The target was the secretion system C-terminal sorting domain-containing protein of Flavobacterium psychrotolerans: MGSACKAHTEDLSNNTFIQGHVNFYPNPTFSKINIDLGNQSNFIGSKIKVTNILGQEIYNSMISQQIIEIPLSSIATRGLYFISLINGENKVITTKKIFLN

The starting binder was an antibody Fv: VH: QVQLVQSGAEVKKPGASVKVSCKASGYTFTRFWIHWVRQAPGQGLEWMGTINPYSGSTNYAQKFQGRVSMTRDTSTSTVYMELSSLRYEDTAVYYCARLIFVKIPTGGGSSEEEEHYWGQGTLVTVSS VL: QSVLTQPASVSGSPGQSITISCTGTSSKVGGFYGVSWYQQHPGKAPKLMIYEVSKRPSGVSSRFSGSKSGNTASLTISGLQAEDEADYYCFSYDSDYAYVFGGGTKLTVL

A model of the two together, with the target as the first chain:
């Protein structure tokens, strides 16, 4: 369980020594969360899901842009949420715990 | 308002190449992926590929792999699609488009992030 | 092979409901959330009518609805009107990191 996530692409052919990662900010947030896909990711066919602590999906969207802005305060009450990036083969690439104040 | 304006119609001979441009305006160019879709006369829509203007990364339909190249110029907010080794069956209208978007679940109404935008199309005719 | 199959044509009379089918493999229709439907009138660019199987963009009439069952997605148009006469395409993610359109269905309003 303690292993670091290795969801980063391991394609080193283009940019052998640079790793991109998905960045979620601000966290905590009072309103919206930004999701920056990073430099090296191919997200065609991917989706974002937001789930609450009970595992209920409260939001989803397909990924079609570099920085995705989710107005969490418009779809959720204060509390803890999980935002998952899911690739086109329905595999979770990363999950981030987000605090909505 | 969001616009995608394409270059004009072209007539090419078999074996040649064509490069169609698509200039975006009215939004942050690098934020949204651009797709290319073509339609031969009397035929259906055919997805050709997509480009992420932020990184320049592309994915092409298998049918066009090796013949298509998609590029962008961030300084002019323009994407390009080049199709080489043209054949008669490549005669089609070529569209650039924003096809997939992040929905906005609240805040109501039409928002440009809920809509797809298409260029006006570019007729490419391959004729001897 | 990663073809989304639609009937070549369907027809209906004003006021009727009609359904256009789109059949593919489970990885395209049954297992993936991104099935969309486009309407195209002659000489015009396509217009998005349904995304994510059943969701309507702002400005699209509630007469248009989408659903799926197994490997078949359906676009249903209720209260058929003359302006609904157009070509309709389903659109989905292909598991090869690509997208695919169905072959298209010509709707004729009689």
């Amino acid at each position: 369980m303690g292993s670091a996530c290795k969801a980063h692409t391991e394609d080193l052919s283009n940019n052998t020594f640079i790793q991109g990662h998905v960045n979620f900010y601000p966290n905590p947030t009072f309103s919206k969360i930004n999701i920056d896909l990073g430099n090296q990711s191919n997200f065609i066919g991917s989706k974002i899901k937001v789930t609450n602590i009970l595992g209920q999906e409260i939001y989803n969207s397909m990924i079609s842009q570099q920085i995705i802005e989710i107005p969490l305060s418009s779809i959720a009450t204060r509390g803890l949420y999980f935002i998952s990036l899911i690739n086109g083969e329905n595999k979770v690439i990363t999950t981030k715990k987000i605090f909505l104040n | 308002q969001v616009q995608l304006v394409q270059s004009g119609a072209e007539v090419k001979k078999p074996g040649a190449s064509v490069k169609v441009s698509c200039k975006a305006s009215g939004y942050t160019f690098t934020r949204f992926w651009i797709h290319w879709v073509r339609q031969a006369p009397g035929q259906g829509l055919e997805w050709m590929g997509t480009i992420n203007p932020y990184s320049g990364s592309t994915n092409y339909a298998q049918k066009f792999q090796g013949r298509v190249s998609m590029t962008r110029d961030t300084s002019t907010s323009t994407v390009y699609m080049e199709l080489s080794s043209l054949r008669y069956e490549d005669t089609a209208v070529y569209y650039c488009a924003r096809l997939i978007f992040v929905k906005i679940p609240t805040g109501g109404g039409s928002s440009e992030e809920e809509e797809h935008y298409w260029g006006q199309g570019t007729l490419v005719t391959v004729s001897s | 092979q990663s073809v989304l199959t639609q009937p070549a044509s369907v027809s209906g009379s004003p006021g009727q409901s009609i359904t256009i089918s789109c059949t593919g493999t489970s990885s395209k229709v049954g297992g993936f959330y991104g099935v969309s439907w486009y309407q195209q009138h002659p000489g015009k660019a396509p217009k998005l009518m349904i995304y994510e199987v059943s969701k309507r963009p702002s400005g699209v009439s509630s007469r248009f609805s989408g659903s799926k069952s197994g490997n078949t997605a359906s676009l249903t148009i209720s209260g058929l009107q003359a302006e609904d006469e157009a070509d309709y395409y389903c659109f989905s993610y292909d598991s090869d990191y690509a997208y695919v359109f169905g072959g298209g269905t010509k709707l004729t309003v009689l």

The site comprised target loops around I44, S64 to Q66 and G88, and strand residues including Y59 to M62. Binder residues are marked heavy or light and numbered sequentially along each chain; unmarked residues are the target's. Every structure and change in binding was computed, not measured.

The first trial changed heavy N to P at position 52 and heavy I to H at position 100. The asparagine had hydrogen-bonded to Q66, and the isoleucine had rested against M62 and S64. The pair was predicted to underperform the start, which was kept. No reliable pose emerged, but proline could not have supplied the same hydrogen bond.

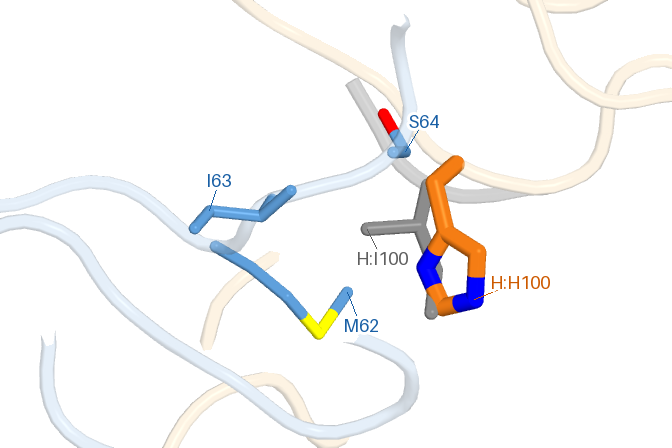
Heavy I to H at position 100, with the old side chain gray, the new one orange and target M62, I63 and S64 blue. Here and below, any dashes link polar atoms that lie close in one sampled model; the text follows the consensus of the predictions, so the two can differ.

Next came heavy K to R at position 103 and light Y to D at position 93. The lysine had made backbone hydrogen bonds with Y59 and S61, while the tyrosine covered I44, G45 and G88. Once these were introduced, the Fv became a weaker binder in the prediction, with an uncertain pose. Placing a carboxylate on that nonpolar patch may have been costly.

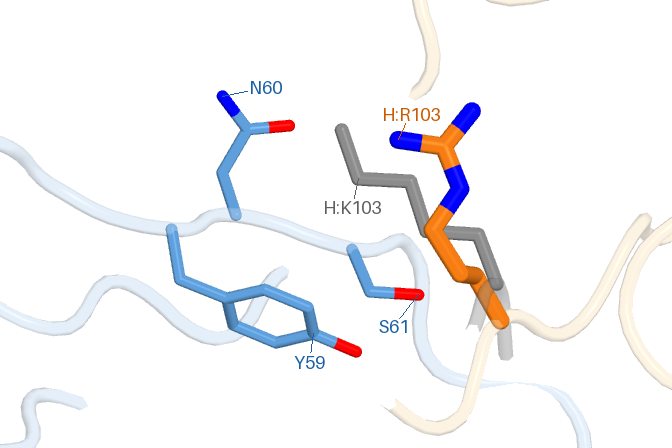
Heavy K to R at position 103 near Y59, N60 and S61, superposed on the earlier pose.

The third trial changed heavy R to S at position 31, which had hydrogen-bonded to the backbone of Q66 and I67, and heavy Y to L at position 54, which had leaned on Q66. The predicted consequence was weakened binding. Both could have loosened the hold around Q66, though the pose was too doubtful to tell.

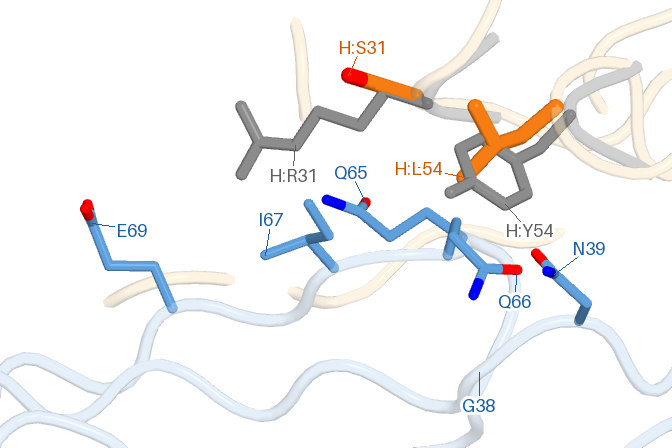
Heavy R to S at position 31 and Y to L at position 54, beside Q66 and I67.

In the light chain, G to Q at position 34 was paired with E to T at position 52; both old residues had only grazed the strand around M62. The variant was predicted to roughly match the start and was not kept. The glutamine hydrogen-bonded to N60 and lay against S61 and M62, without evident net benefit.

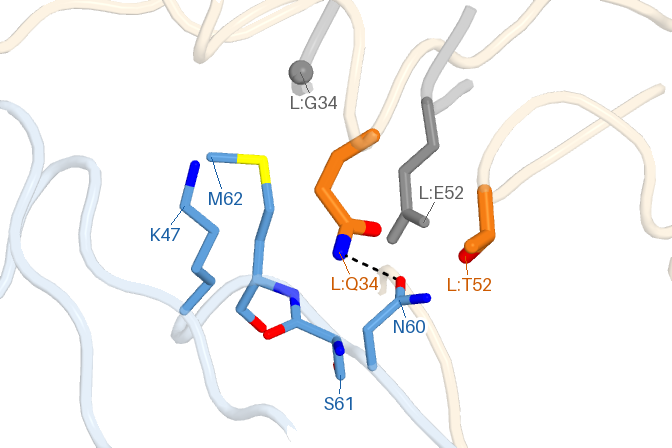
Light G to Q at position 34 and E to T at position 52, beside N60, S61 and M62.

The fifth trial combined heavy W to F at position 33, heavy P to Y at position 105, light Y to F at position 93 and light D to K at position 96. The tryptophan had contacted F43, I44, I63 and S64, the proline P71 and I75, the tyrosine the I44 patch, and the aspartate nothing consistently. The Fv became a tighter predicted binder and the running best. Heavy F33 kept a backbone hydrogen bond with S64 and met Q65, while light F93 covered the same patch, suggesting the hydroxyl was dispensable. No single substitution could be credited.

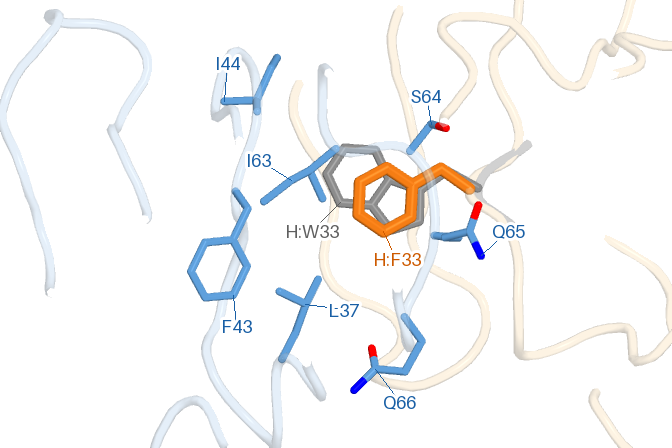
Heavy W to F at position 33, among F43, I44, I63, S64 and Q65.

Heavy F to S at position 33 then replaced the ring lying on I63 to Q65, alongside heavy S to I at position 55, which had lacked a stable contact. The computed consequence was greatly weakened binding, with no dependable pose. Serine was probably too small to fill the ring's place.

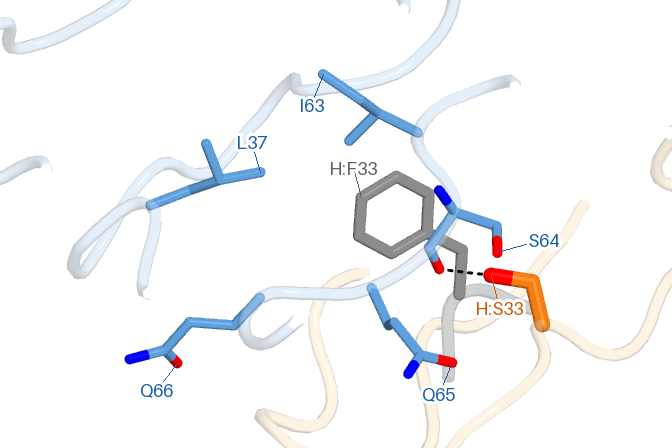
Heavy F to S at position 33, beside I63, S64 and Q65.

The seventh trial changed heavy F to R at position 32, against Q65, and light F to E at position 93, over I44, G45 and G88. It was predicted to fall far below the running best and could not be placed reliably. Both substitutions put charge where a ring had packed, plausibly at a cost in desolvation.

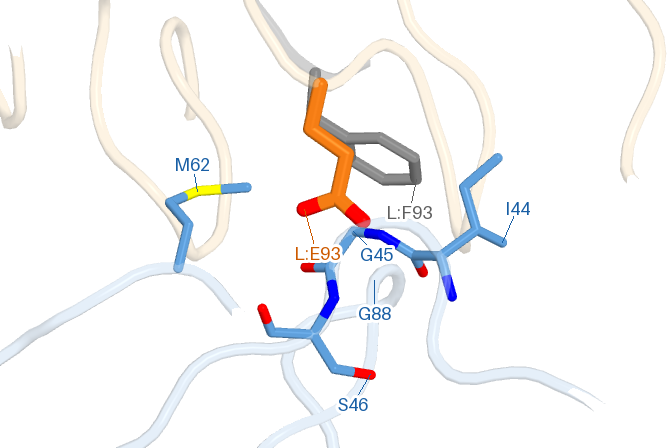
Light F to E at position 93 near I44, G45 and G88, superposed on the earlier pose.

Heavy V to G at position 102 came with light G to E at position 30. The valine had by then only skimmed Y59, S61, M62 and Q65, and the light-chain glycine had no regular partner. With these, the modelled binder became tighter, and both were carried forward. Neither new residue gripped the target; heavy T50 gained F43, but other contacts disappeared, leaving the improvement unexplained.

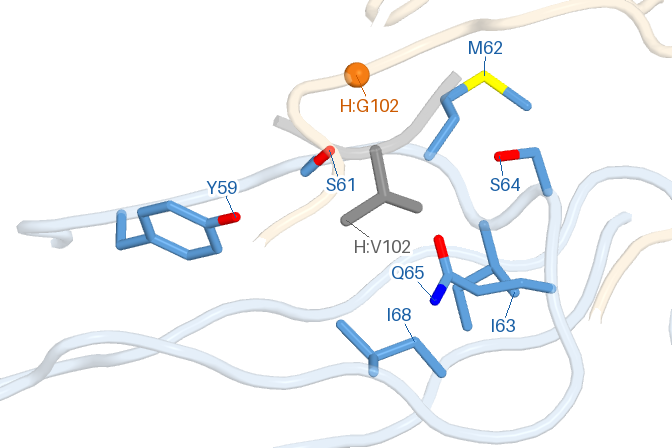
Heavy V to G at position 102, near Y59, S61, M62 and Q65.

The ninth trial changed heavy Y to T at position 54, against Q66, and light G to W at position 34, then free of lasting contacts. The consequence was much weaker predicted binding. The threonine still met Q66, and the tryptophan spread over K47 and N60 to M62. Either losing the tyrosine ring or accommodating the bulky indole could have been responsible.

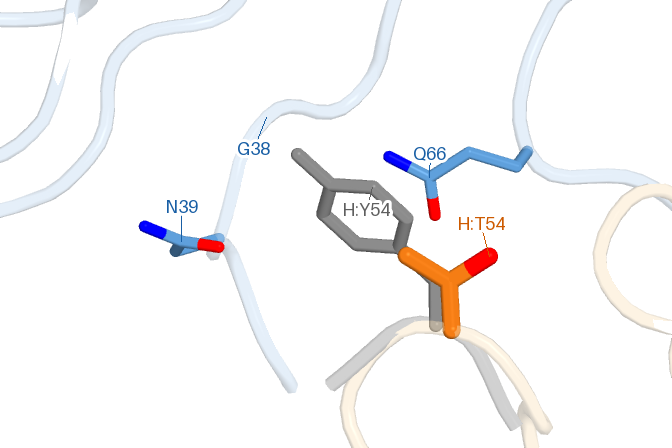
Heavy Y to T at position 54, near G38, N39 and Q66.

Heavy G to E at position 102 and light S to G at position 95 replaced residues that had brushed S61 and M62, and G88 and E89, respectively. The set underperformed the running best in the prediction. Both positions stayed marginal, and heavy W47 lost I44, so the contacts offered no clear cause.

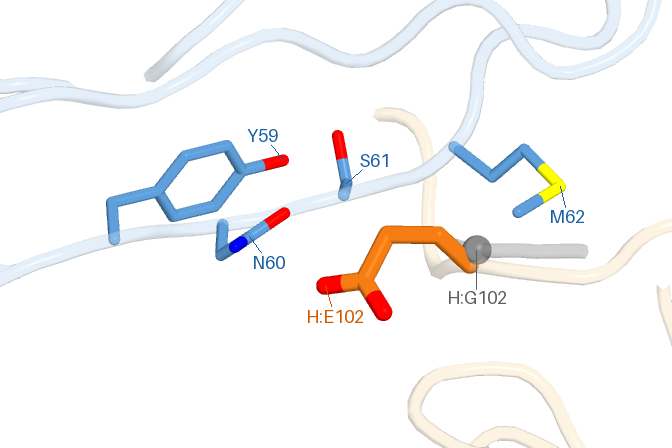
Heavy G to E at position 102, beside Y59, S61 and M62.

The next trial changed light G to F at position 34, still without a steady partner, and light S to P at position 95, at the edge of G88 and E89. The Fv became a tighter binder by computation and the new running best. The phenylalanine covered K47 and N60 to M62, and heavy N59 gained a hydrogen bond to the S41 backbone. Added packing, a loop stiffened by proline, or both may have helped.

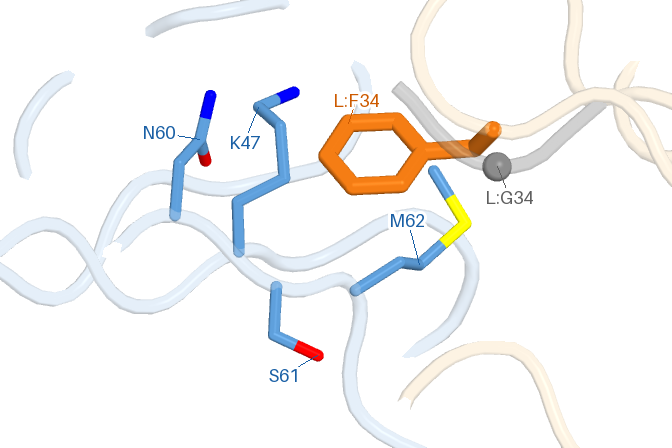
Light G to F at position 34, against K47, N60, S61 and M62.

Heavy F to E at position 32 and heavy I to P at position 104 both replaced neighbours of Q65. The predicted consequence was sharply weakened binding. The glutamate stayed against Q65, but the proline disengaged and heavy T50 lost I44. The new charge or a distorted CDR-H3 might account for it.

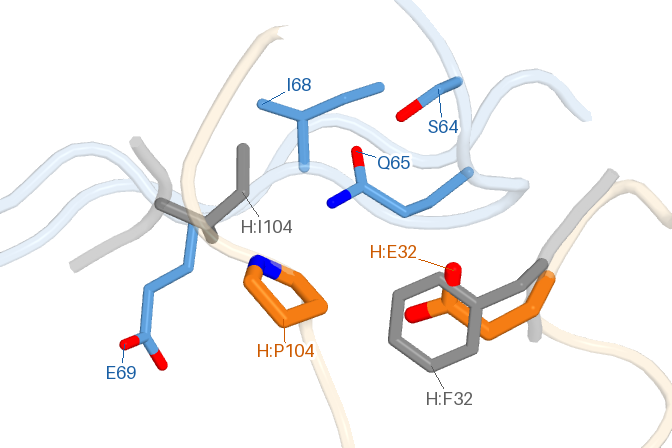
Heavy F to E at position 32 and I to P at position 104, near S64, Q65 and I68.

The thirteenth trial changed heavy N to S at position 59 and heavy F to L at position 101. The asparagine had hydrogen-bonded to the backbone of S41 and I44, and the phenylalanine had lain on M62. The pair was predicted to outperform the running best and replaced it. The serine touched I44, the leucine kept M62, and the pose shifted, bringing heavy S57 and heavy T58 onto N42 and heavy F33 onto I44. Smaller side chains perhaps allowed this reseating.

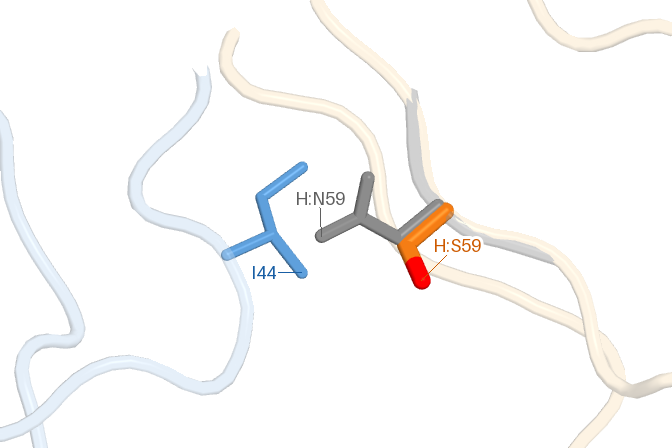
Heavy N to S at position 59 beside I44, with the old binder superposed on the new pose.

Heavy R to S at position 31 returned, now with heavy S to Y at position 55. The arginine had engaged Q66 and I67, whereas the old serine had no persistent contact. The binder became weaker in the model. Heavy S31 kept the backbone bond to Q66 but lost I67; the tyrosine reached G38, N39 and Q66, and the pose moved, giving up the N42 contacts. Those losses may have outweighed the new packing.

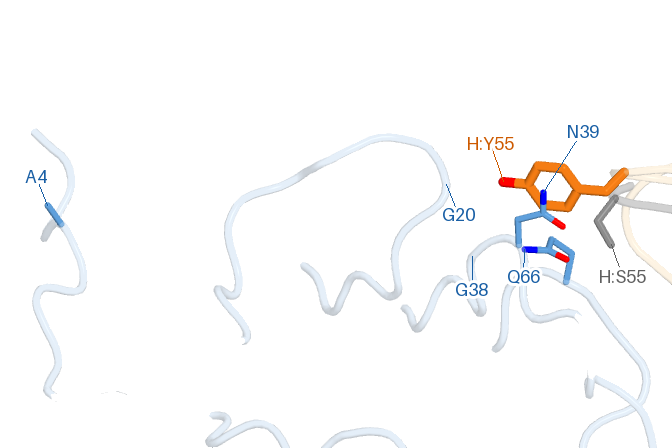
Heavy S to Y at position 55, near G38, N39 and Q66.

The fifteenth trial changed heavy F to L at position 33, heavy N to R at position 52, heavy Y to H at position 105 and light F to I at position 93. These had held, respectively, I44 and I63 to Q65; Q66; Y59, S61, Q65 and I68; and G45, M62 and G88. The consequence was a large predicted loss of binding, without a trustworthy pose. With so much disturbed, the cause could not be assigned.

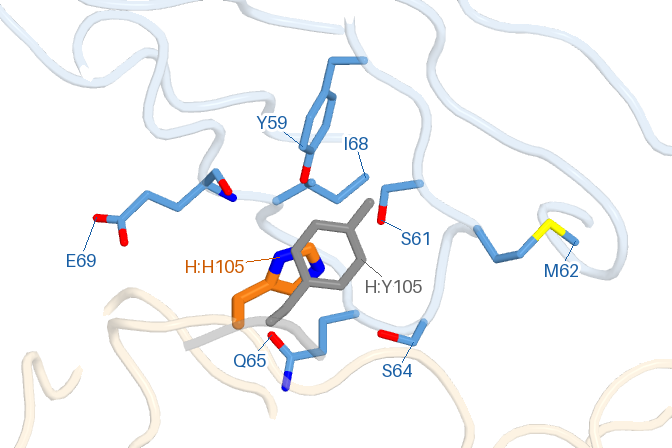
Heavy Y to H at position 105, near Y59, S61, Q65 and I68.

Light Y to L at position 33 and light F to T at position 34 followed. The tyrosine had hydrogen-bonded to E57, and the phenylalanine had spanned K47 and N60 to M62. The variant about matched the running best in predicted binding and was not adopted. Most of those contacts vanished, while heavy K103 gained a hydrogen bond to the N60 backbone. Either that compensated, or the rings contributed less than their contacts suggested.

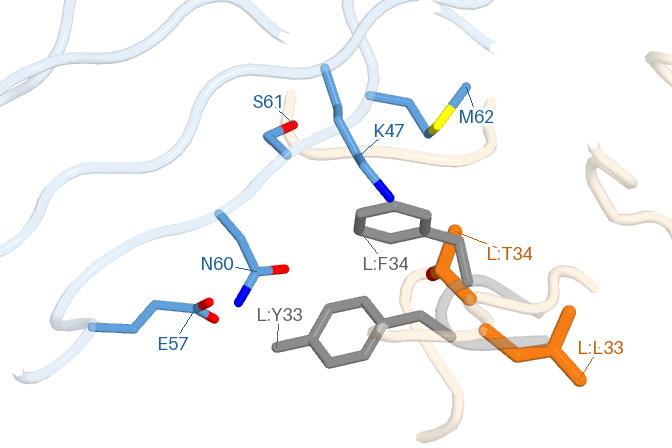
Light Y to L at position 33 and F to T at position 34, near K47, E57, N60 and M62.

Another trial combined heavy F to L at position 32, heavy S to G at position 57, heavy S to A at position 59 and light Y to W at position 99. The heavy residues had touched Q65, N42 and I44 in turn, and the tyrosine G45 and M62. The Fv became a far weaker predicted binder. Heavy G57 lost N42, light W99 lost G45 and light F34 lost K47, suggesting a poorer fit in several places.

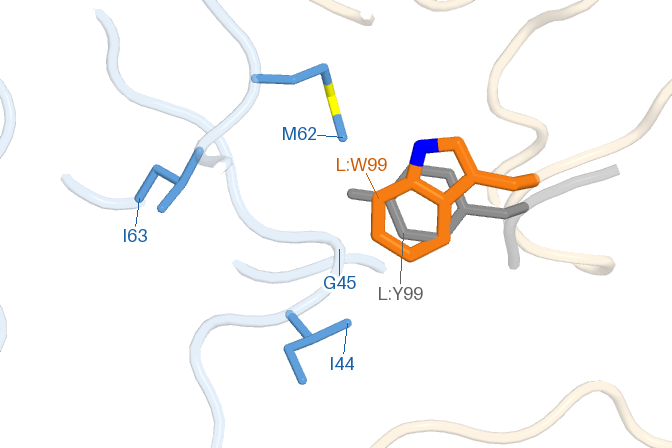
Light Y to W at position 99, near I44, G45 and M62.

Heavy Y to L at position 105 was tried with light E to D at position 30. The tyrosine had hydrogen-bonded to Y59 and S61, and the glutamate had rested on N90. The predicted consequence was essentially preserved binding, and the running best stood. Leucine still met Y59 and I68, and aspartate N90, so the tyrosine's hydrogen bonds appeared dispensable.

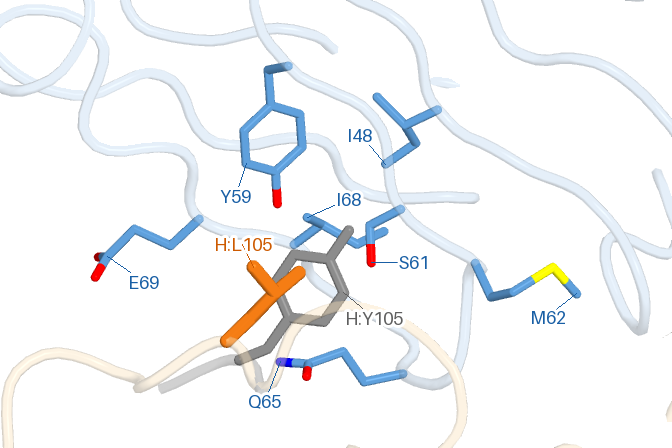
Heavy Y to L at position 105, beside Y59, S61 and I68.

The overall best came from the thirteenth trial, with a confidently modelled interface and far better predicted binding than the start: VH: QVQLVQSGAEVKKPGASVKVSCKASGYTFTRFFIHWVRQAPGQGLEWMGTINPYSGSTSYAQKFQGRVSMTRDTSTSTVYMELSSLRYEDTAVYYCARLILGKIYTGGGSSEEEEHYWGQGTLVTVSS VL: QSVLTQPASVSGSPGQSITISCTGTSSKVEGFYFVSWYQQHPGKAPKLMIYEVSKRPSGVSSRFSGSKSGNTASLTISGLQAEDEADYYCFSFDPKYAYVFGGGTKLTVL

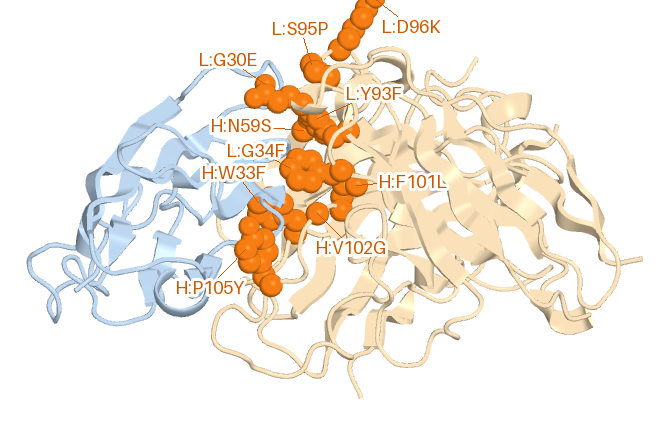
The final complex, with the target pale blue, the binder pale orange and side chains differing from the start as orange spheres.

For this target, the predictions favored aromatic rings at heavy 32, 33 and 54 along I63 to Q66, with heavy R31 and heavy N52 hydrogen-bonding to Q66. They also favored light F93 and light Y99 over G45 and M62, heavy L101 on M62, and small residues at heavy 59 and 102. Heavy 105 accepted tyrosine or leucine against Y59 and I68, and rings at light 33 and 34 seemed optional. Because substitutions always came in groups, each preference remained an inference. The predictions argued against charge at heavy 32 or light 93, against removing the rings at heavy 33 or 54, and against bulk at heavy 55.